Fitting a minibinder to a Comamonadaceae DNA-binding protein

The target, a DNA-binding protein from Comamonadaceae: MSDSSNMAQESPEARFLQELTTGEPKVQCCQGCGKCFYFPRIQCPHCRSHDYQWVPMNRGGTVYSYSTLFGAQGSEPYNVVLVDMDDGFRLMSTCPGETMDMGWIGARVQARVDFDAQPPRLVVGKAA

The starting binder, 87 residues long: MSKTERRRILLDNGAIIDIELERIGDLVQVMVELEDDDDESRLEVGIFVKDPEDGLEAFIHALDEFNLSEEDVQRAADALLESLRSR

Predicted structure:
Amino acid sequence: MSDSSNMAQESPEARFLQELTTGEPKVQCCQGCGKCFYFPRIQCPHCRSHDYQWVPMNRGGTVYSYSTLFGAQGSEPYNVVLVDMDDGFRLMSTCPGETMDMGWIGARVQARVDFDAQPPRLVVGKAA
Amino acid sequence: MSKTERRRILLDNGAIIDIELERIGDLVQVMVELEDDDDESRLEVGIFVKDPEDGLEAFIHALDEFNLSEEDVQRAADALLESLRSR
């Protein structure tokens, strides 16, 4: 299967979401420089090539930075986490159900698809 | 062991963002409180000081929960980045 045969008018964002729906998340990997990149787009942000492939996402990563929001109008704590994924790109995600703190910096996490969200979303959790 | 730095930012809507940084080794913990008449919210951010600009993405995204204008988000982000760069 080539990207050109399956590119019947789908944007990179739509393709990313479609792959999430299957439970097999994928990322773009530039054929010009070999680097994977995230936030779906038509052009590699590293070398500006338009030649890329969708590859299975390596789910492992390491927490780089976090933000935890507390106490807004009685809401549940919420976090935004930046993860250095093993494929070499940085993922902005969330770690549901966790109150993150400085101890999380450098921790190993695993990305997974959260099917309870609509549309499905990519989240992370602490690796076993 | 820790060094604490504080900033207060008056936003266009009259609210105050109070930023407190604490440096812990090679890391920074940032505490942000949004002070409004009847509502207080707290944001905790952990950032590697080595690459402070990269750590700001999580901070900016979390600020979306405060329903701030784009100008006030940028003002808060600029103030935080300035504090991170000074060390």

The site centers on a target strand running from Tyr64 to Phe70. The binder's fourth strand pairs with it through backbone hydrogen bonds. The binder's first helix covers target Leu69, Leu82 and Met92, while its third strand meets target Met102 and Ile105.

Nothing here is measured: all structures and binding outcomes are computed. Each step makes substitutions in the working design, the best binder so far.

Q: Binder Glu44 and Gly46 both hydrogen-bond to the target strand, with Glu44 also resting against target Tyr66. What does changing Glu44 to Gln and Gly46 to Ala do to the strength of the complex?

A: It is predicted to weaken it, and no reliable pose emerges. Either the lost charge or the added methyl group could disturb the pairing.

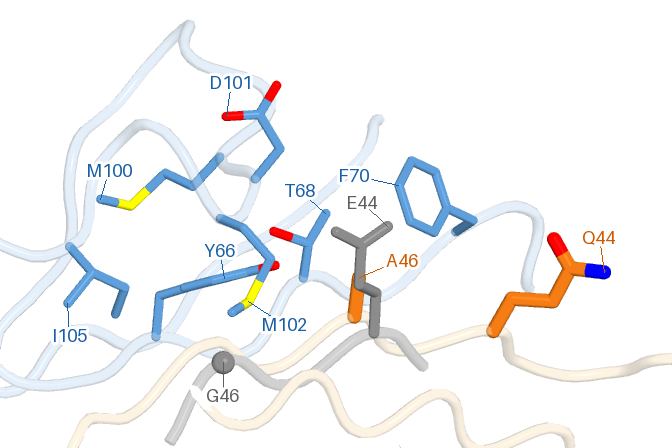
Glu44 to Gln and Gly46 to Ala overlaid on the earlier pose, with old side chains gray, new ones orange and target residues, including Tyr66 and Thr68, blue. Throughout, dashed lines are the polar contacts of just the one model drawn; a bond that most other predictions lack is treated as absent in the text.

Q: Binder Leu27 touches target Met102 and Ile105, and binder His61 touches target Met92. Does changing Leu27 to Phe and His61 to Phe loosen the binder's hold?

A: Yes, the predicted hold is reduced and the placement becomes uncertain. One or both rings may be too bulky.

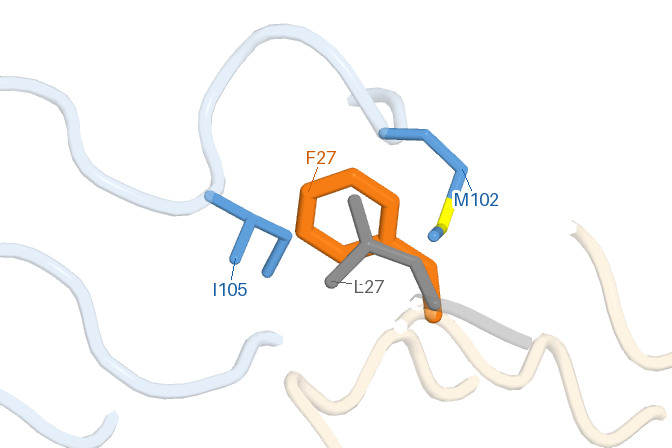
Leu27 to Phe beside target Met102 and Ile105.

Q: In the helix, binder Ala58 touches target Leu82 and makes a backbone hydrogen bond to target Ser67. How does Ala58 to Pro change binding?

A: It boosts predicted binding and joins the working design. Proline keeps those contacts and adds target Ser65, Tyr66 and Val80, while binder Asp51 and Gly55 gain hydrogen bonds to target Tyr64 and Ser65, respectively. Proline often disrupts helices, but here its compact ring probably fills space that alanine leaves empty.

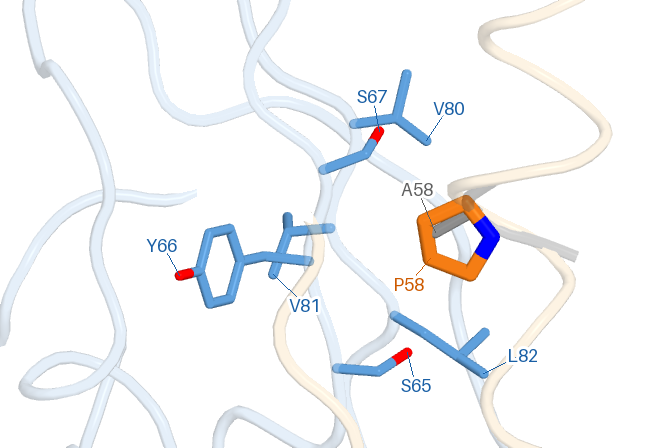
Ala58 to Pro among target Ser65, Tyr66, Val80 and Leu82.

Q: Binder Arg42 pairs with target Phe70, and binder Ala62 grazes target Ser67. Would Arg42 to Lys with Ala62 to Asp make binding worse or better?

A: Far worse, by prediction, with no dependable pose. Burying aspartate's charge could be costly, though its effect is not isolated.

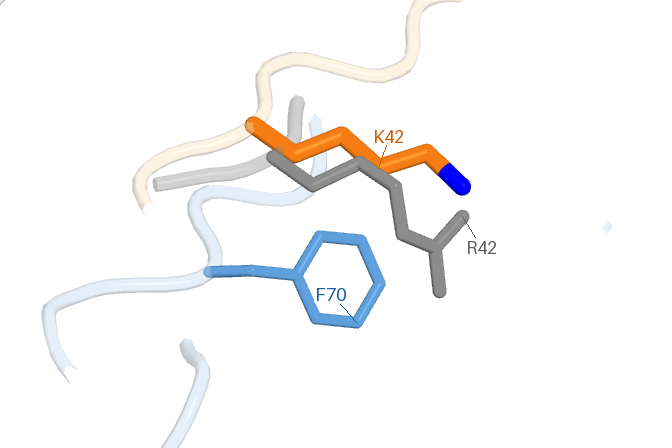
Arg42 to Lys beside target Phe70.

Q: Binder Glu44 hydrogen-bonds to target Tyr66 and pairs with the backbone of target Thr68. What does Glu44 to Lys do to the complex?

A: It greatly weakens the modelled complex, leaving the pose unresolved. Lysine reverses the charge and cannot accept a side-chain hydrogen bond, which may be what target Tyr66 needs.

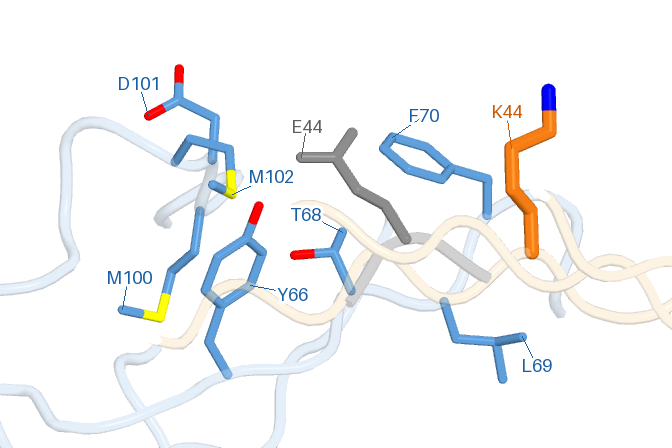
Glu44 to Lys overlaid on the earlier pose near target Tyr66 and Thr68.

Q: Binder Gly46 bonds backbone to backbone with target Tyr66. Does Gly46 to Leu reduce the hold?

A: Yes, the predicted hold falls sharply, and no clear arrangement remains. The close approach to the target probably leaves no room for leucine.

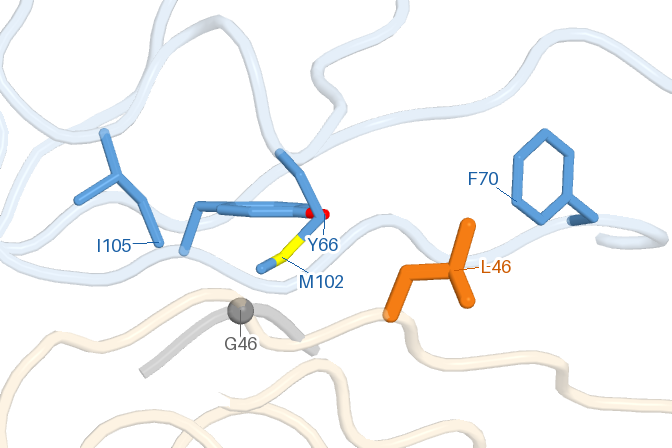
Gly46 to Leu overlaid on the earlier pose near target Tyr66, Met102 and Ile105.

Q: Binder Ser41 skims target Leu69 and Phe70, the backbone of binder Gly55 bonds to target Ser65, and binder Glu65 touches target Leu69 and hydrogen-bonds to target Tyr78. How do Ser41 to Val, Gly55 to Tyr and Glu65 to Ala change binding?

A: They severely erode predicted binding, and the pose is uncertain. Crowding by tyrosine and loss of the glutamate's contacts are both plausible causes.

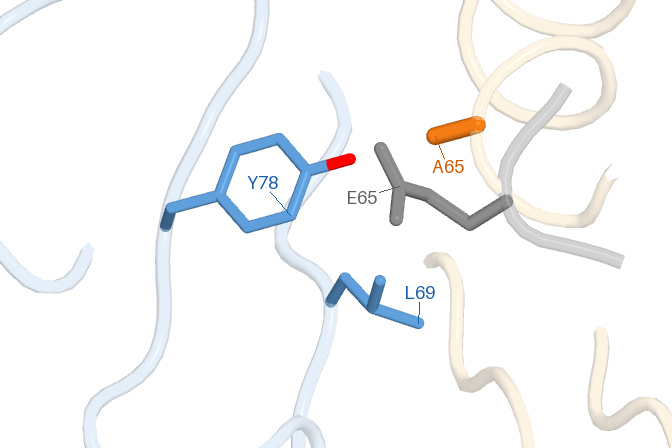
Glu65 to Ala overlaid on the earlier pose near target Leu69 and Tyr78.

Q: Binder Leu43 lies against target Ser67 and Leu69, next to binder Glu44 and its bond to target Tyr66. Would Leu43 to Lys with Glu44 to Asn be worse or better?

A: Worse, in the prediction, with no trustworthy placement. Lysine may suit the greasy contact poorly, and asparagine may be too short to replace glutamate.

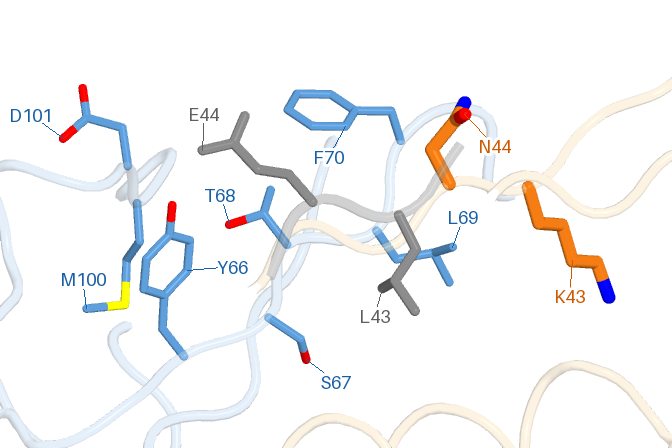
Leu43 to Lys and Glu44 to Asn overlaid on the earlier pose along target Tyr66 to Phe70.

Q: Binder Val45, in the paired strand, sits against target Ser67. What does Val45 to Tyr do to the strength of the complex?

A: It is predicted to weaken it greatly. No convincing pose is found, perhaps because the large ring pushes the strands apart.

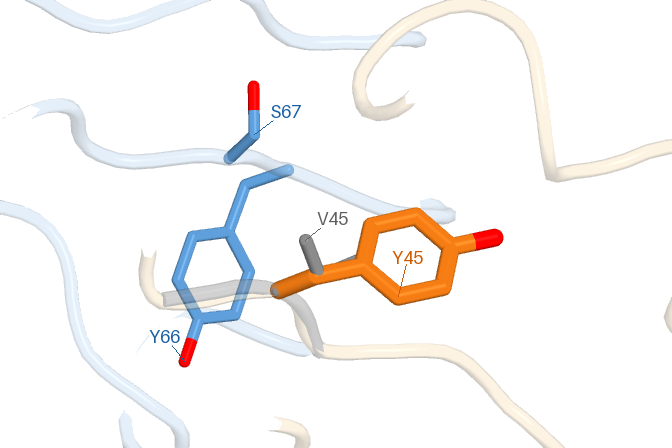
Val45 to Tyr beside target Tyr66 and Ser67.

Q: From a loop, binder Asp51 touches and hydrogen-bonds to target Tyr64. Does Asp51 to Ser reduce the hold?

A: Yes, the computed hold is reduced. Serine keeps the bond but loses the packing, and binder Asp54 trades its salt bridge with target Arg90 for contact with target Tyr64. The smaller side chain may support this corner less well.

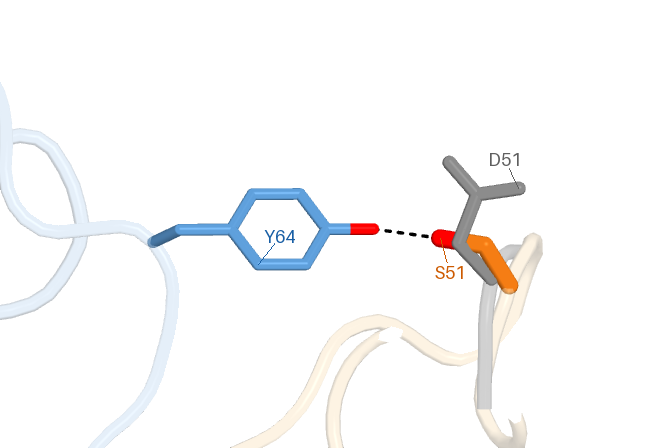
Asp51 to Ser beside target Tyr64.

Q: Binder Arg42, Glu44 and Gly46 pair with target Phe70, Thr68 and Tyr66, respectively. How do Arg42 to Ile, Glu44 to Tyr and Gly46 to Gln change binding?

A: They erode predicted binding heavily, leaving no credible pose. This fits the earlier losses at binder positions 44 and 46, without singling out a culprit.

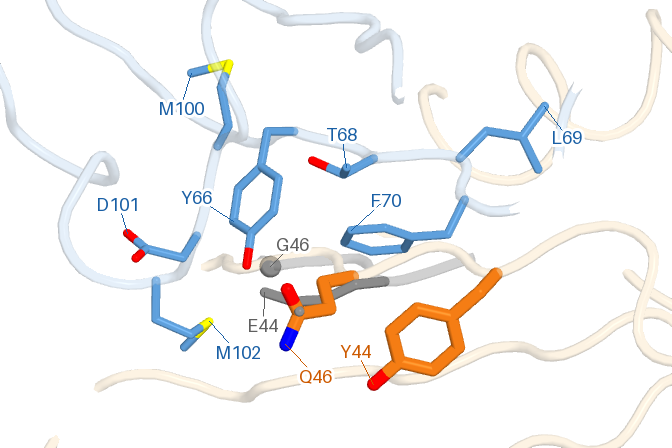
Glu44 to Tyr and Gly46 to Gln overlaid on the earlier pose near target Tyr66 and Thr68.

Q: Binder Asp12, in a loop, has no lasting target contact, while binder Val45 touches target Ser67. Would Asp12 to Ser with Val45 to Ser be worse or better?

A: Far better, by prediction, and both enter the working design. Binder Ser45 keeps the contact and adds a hydrogen bond to target Ser67, whose bond to the helix backbone shifts from binder Pro58 to Phe59. Pro58 also loses touch with target Ser65. A small hydroxyl partner probably suits the target serine, although a contribution from position 12 cannot be excluded.

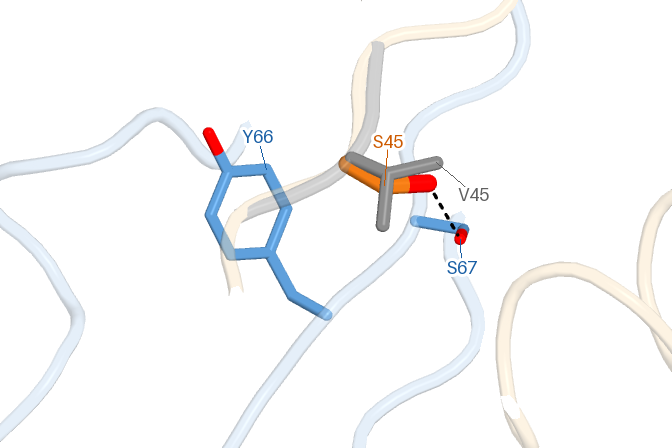
Val45 to Ser beside target Tyr66 and Ser67.

Q: Binder Arg42 pairs with target Phe70, binder Ser45 bonds to target Ser67, and binder Pro58 nestles against target Tyr66, Val80 and Leu82. What do Arg42 to Phe, Ser45 to Ile and Pro58 to Trp do to the complex?

A: They greatly weaken the modelled complex. Phenylalanine preserves the pairing and tryptophan gains contacts, including a hydrogen bond to target Ser65. However, isoleucine loses the bond to target Ser67, and binder Gly55 and Phe59 lose their backbone bonds to the target. The extra bulk may displace the helix.

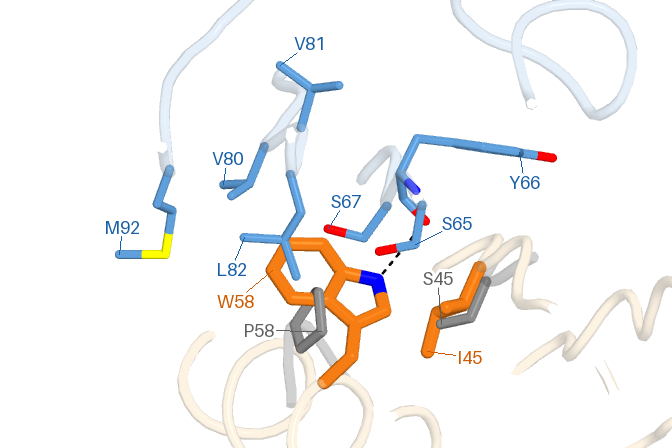
Pro58 to Trp and Ser45 to Ile near target Ser65, Ser67 and Leu82, with the old binder overlaid on the new pose.

Q: Binder Ser41, in a loop, now just brushes target Phe70. Does Ser41 to Val alone reduce the hold?

A: No, the predicted hold is about the same, and serine stays. Valine reaches target Leu69 to no clear benefit, suggesting that its companions caused the loss when it appeared earlier.

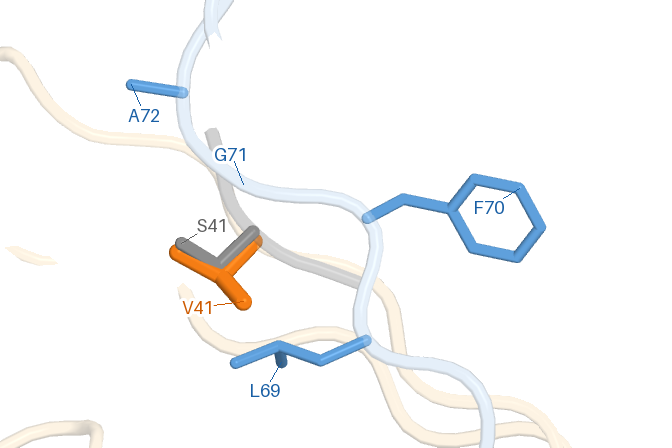
Ser41 to Val beside target Leu69 and Phe70.

Q: Binder Phe48 touches target Tyr64 and Ile105, and binder Phe66 touches target Leu69. How do Phe48 to Glu and Phe66 to Trp change binding?

A: They leave predicted binding about as is, and neither is kept. Glutamate retains target Tyr64 but loses Ile105, while tryptophan still meets target Leu69. New contacts from binder Asp39 to target Ala72 and binder Pro58 to target Ser65 may compensate.

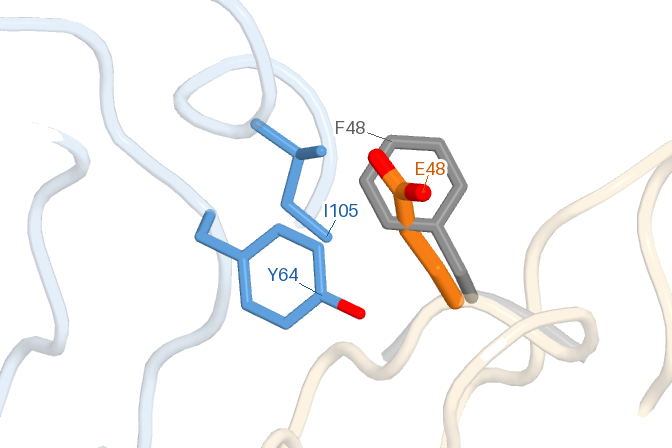
Phe48 to Glu beside target Tyr64 and Ile105.

Q: Binder Ile47 only grazes target Ser65 and Ile105, while binder Phe48 rests on target Tyr64 and Ile105. Would Ile47 to Trp with Phe48 to Ile be worse or better?

A: Far worse, as computed. Tryptophan presses against target Ser65 and isoleucine keeps phenylalanine's partners, but binder Asp51 lets go of target Tyr64. The large ring may be dislodging that loop, though it is not tested alone.

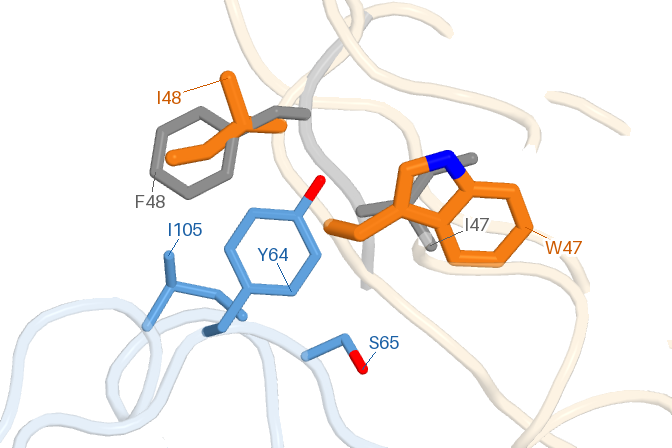
Ile47 to Trp and Phe48 to Ile near target Tyr64, Ser65 and Ile105.

Q: Binder Arg42, Glu44 and Ser45 hydrogen-bond to target Phe70, Tyr66 and Ser67, respectively. What do Arg42 to Lys, Glu44 to Asp and Ser45 to Lys do to the complex?

A: They are predicted to weaken it greatly, with no settled pose. Aspartate may fall short of its partner, and lysine probably overfills the serine's space.

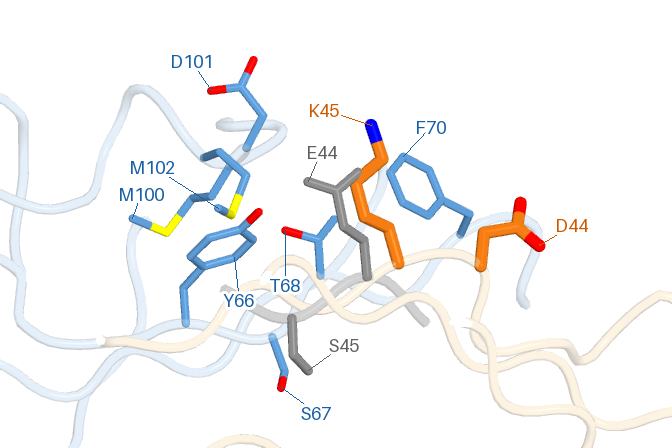
Glu44 to Asp and Ser45 to Lys overlaid on the earlier pose near target Tyr66, Ser67 and Thr68.

Q: Binder Met1 has no stable target contact, binder Leu43 touches target Leu69, and binder Asp54 forms a salt bridge with target Arg90. Do Met1 to Asn, Leu43 to Ile and Asp54 to Thr reduce the hold?

A: No, the predicted hold becomes firmer, and all three join the working design. Asparagine stays out of the interface, isoleucine keeps target Leu69, and threonine gives up the salt bridge to lean on target Tyr64. That packing or isoleucine's preference for strands could help, but their effects cannot be separated.

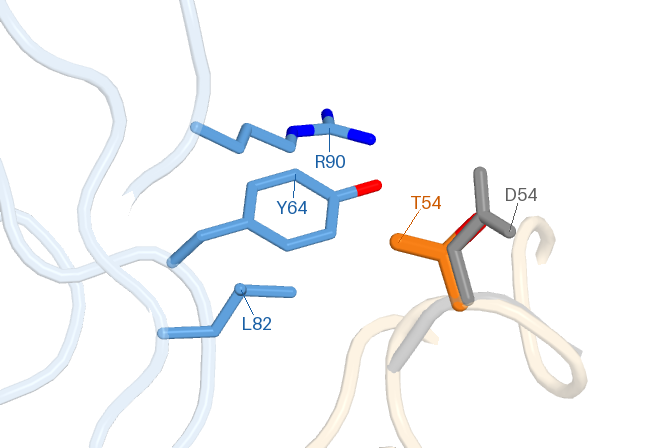
Asp54 to Thr near target Tyr64, Leu82 and Arg90.

Q: In the helix, binder Glu57 lightly contacts target Leu82 and Met92, and the backbone of binder Phe59 bonds to target Ser67. How do Glu57 to Met and Phe59 to Ile change binding?

A: They sharply erode predicted binding. Methionine settles against target Met92 and the backbone bond survives, but binder Glu44 loses target Tyr66 and binder Pro58 loses target Leu82. Repacking the helix may shift the wider interface.

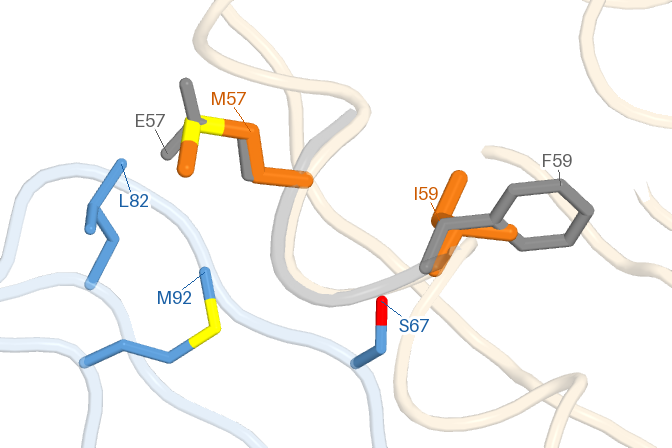
Glu57 to Met and Phe59 to Ile near target Ser67, Leu82 and Met92.

The best design overall: NSKTERRRILLSNGAIIDIELERIGDLVQVMVELEDDDDESRIESGIFVKDPETGLEPFIHALDEFNLSEEDVQRAADALLESLRSR

It carries Met1 to Asn, Asp12 to Ser, Leu43 to Ile, Val45 to Ser, Asp54 to Thr and Ala58 to Pro. Its interface is modelled with confidence, and it is predicted to bind far better than the start.

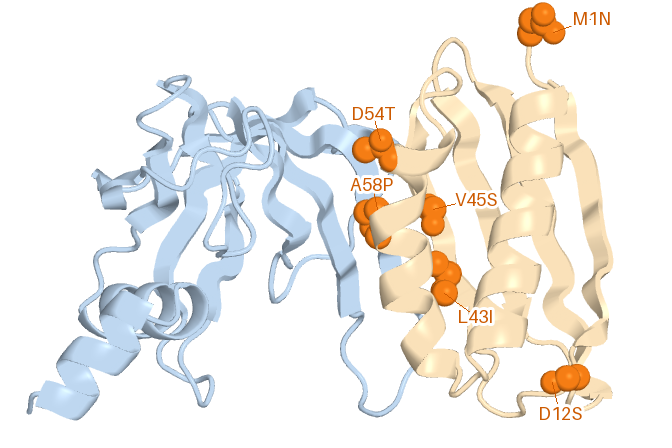
The final complex, with the target pale blue, the binder pale orange and side chains that differ from the start as orange spheres.

For this target, the predictions favor a closely paired strand. On the binder, that means glycine at 46, glutamate at 44 to engage target Tyr66, a small hydroxyl side chain at 45 for target Ser67, and an aliphatic one at 43 against target Leu69. In the helix they favor compact proline at 58 over target Val80 and Leu82, with the nearby backbone free to bond to target Ser65 and Ser67. Binder Asp51 and Thr54 suit target Tyr64, while the salt bridge to target Arg90 appears dispensable.

Binder positions 41, 48 and 66 seem to allow some variation. The predictions argue against lysine at 44 and bulk at 45 or 46 and, less certainly, against large rings at 47, 55 or 58, where any added contact may come at the cost of existing hydrogen bonds.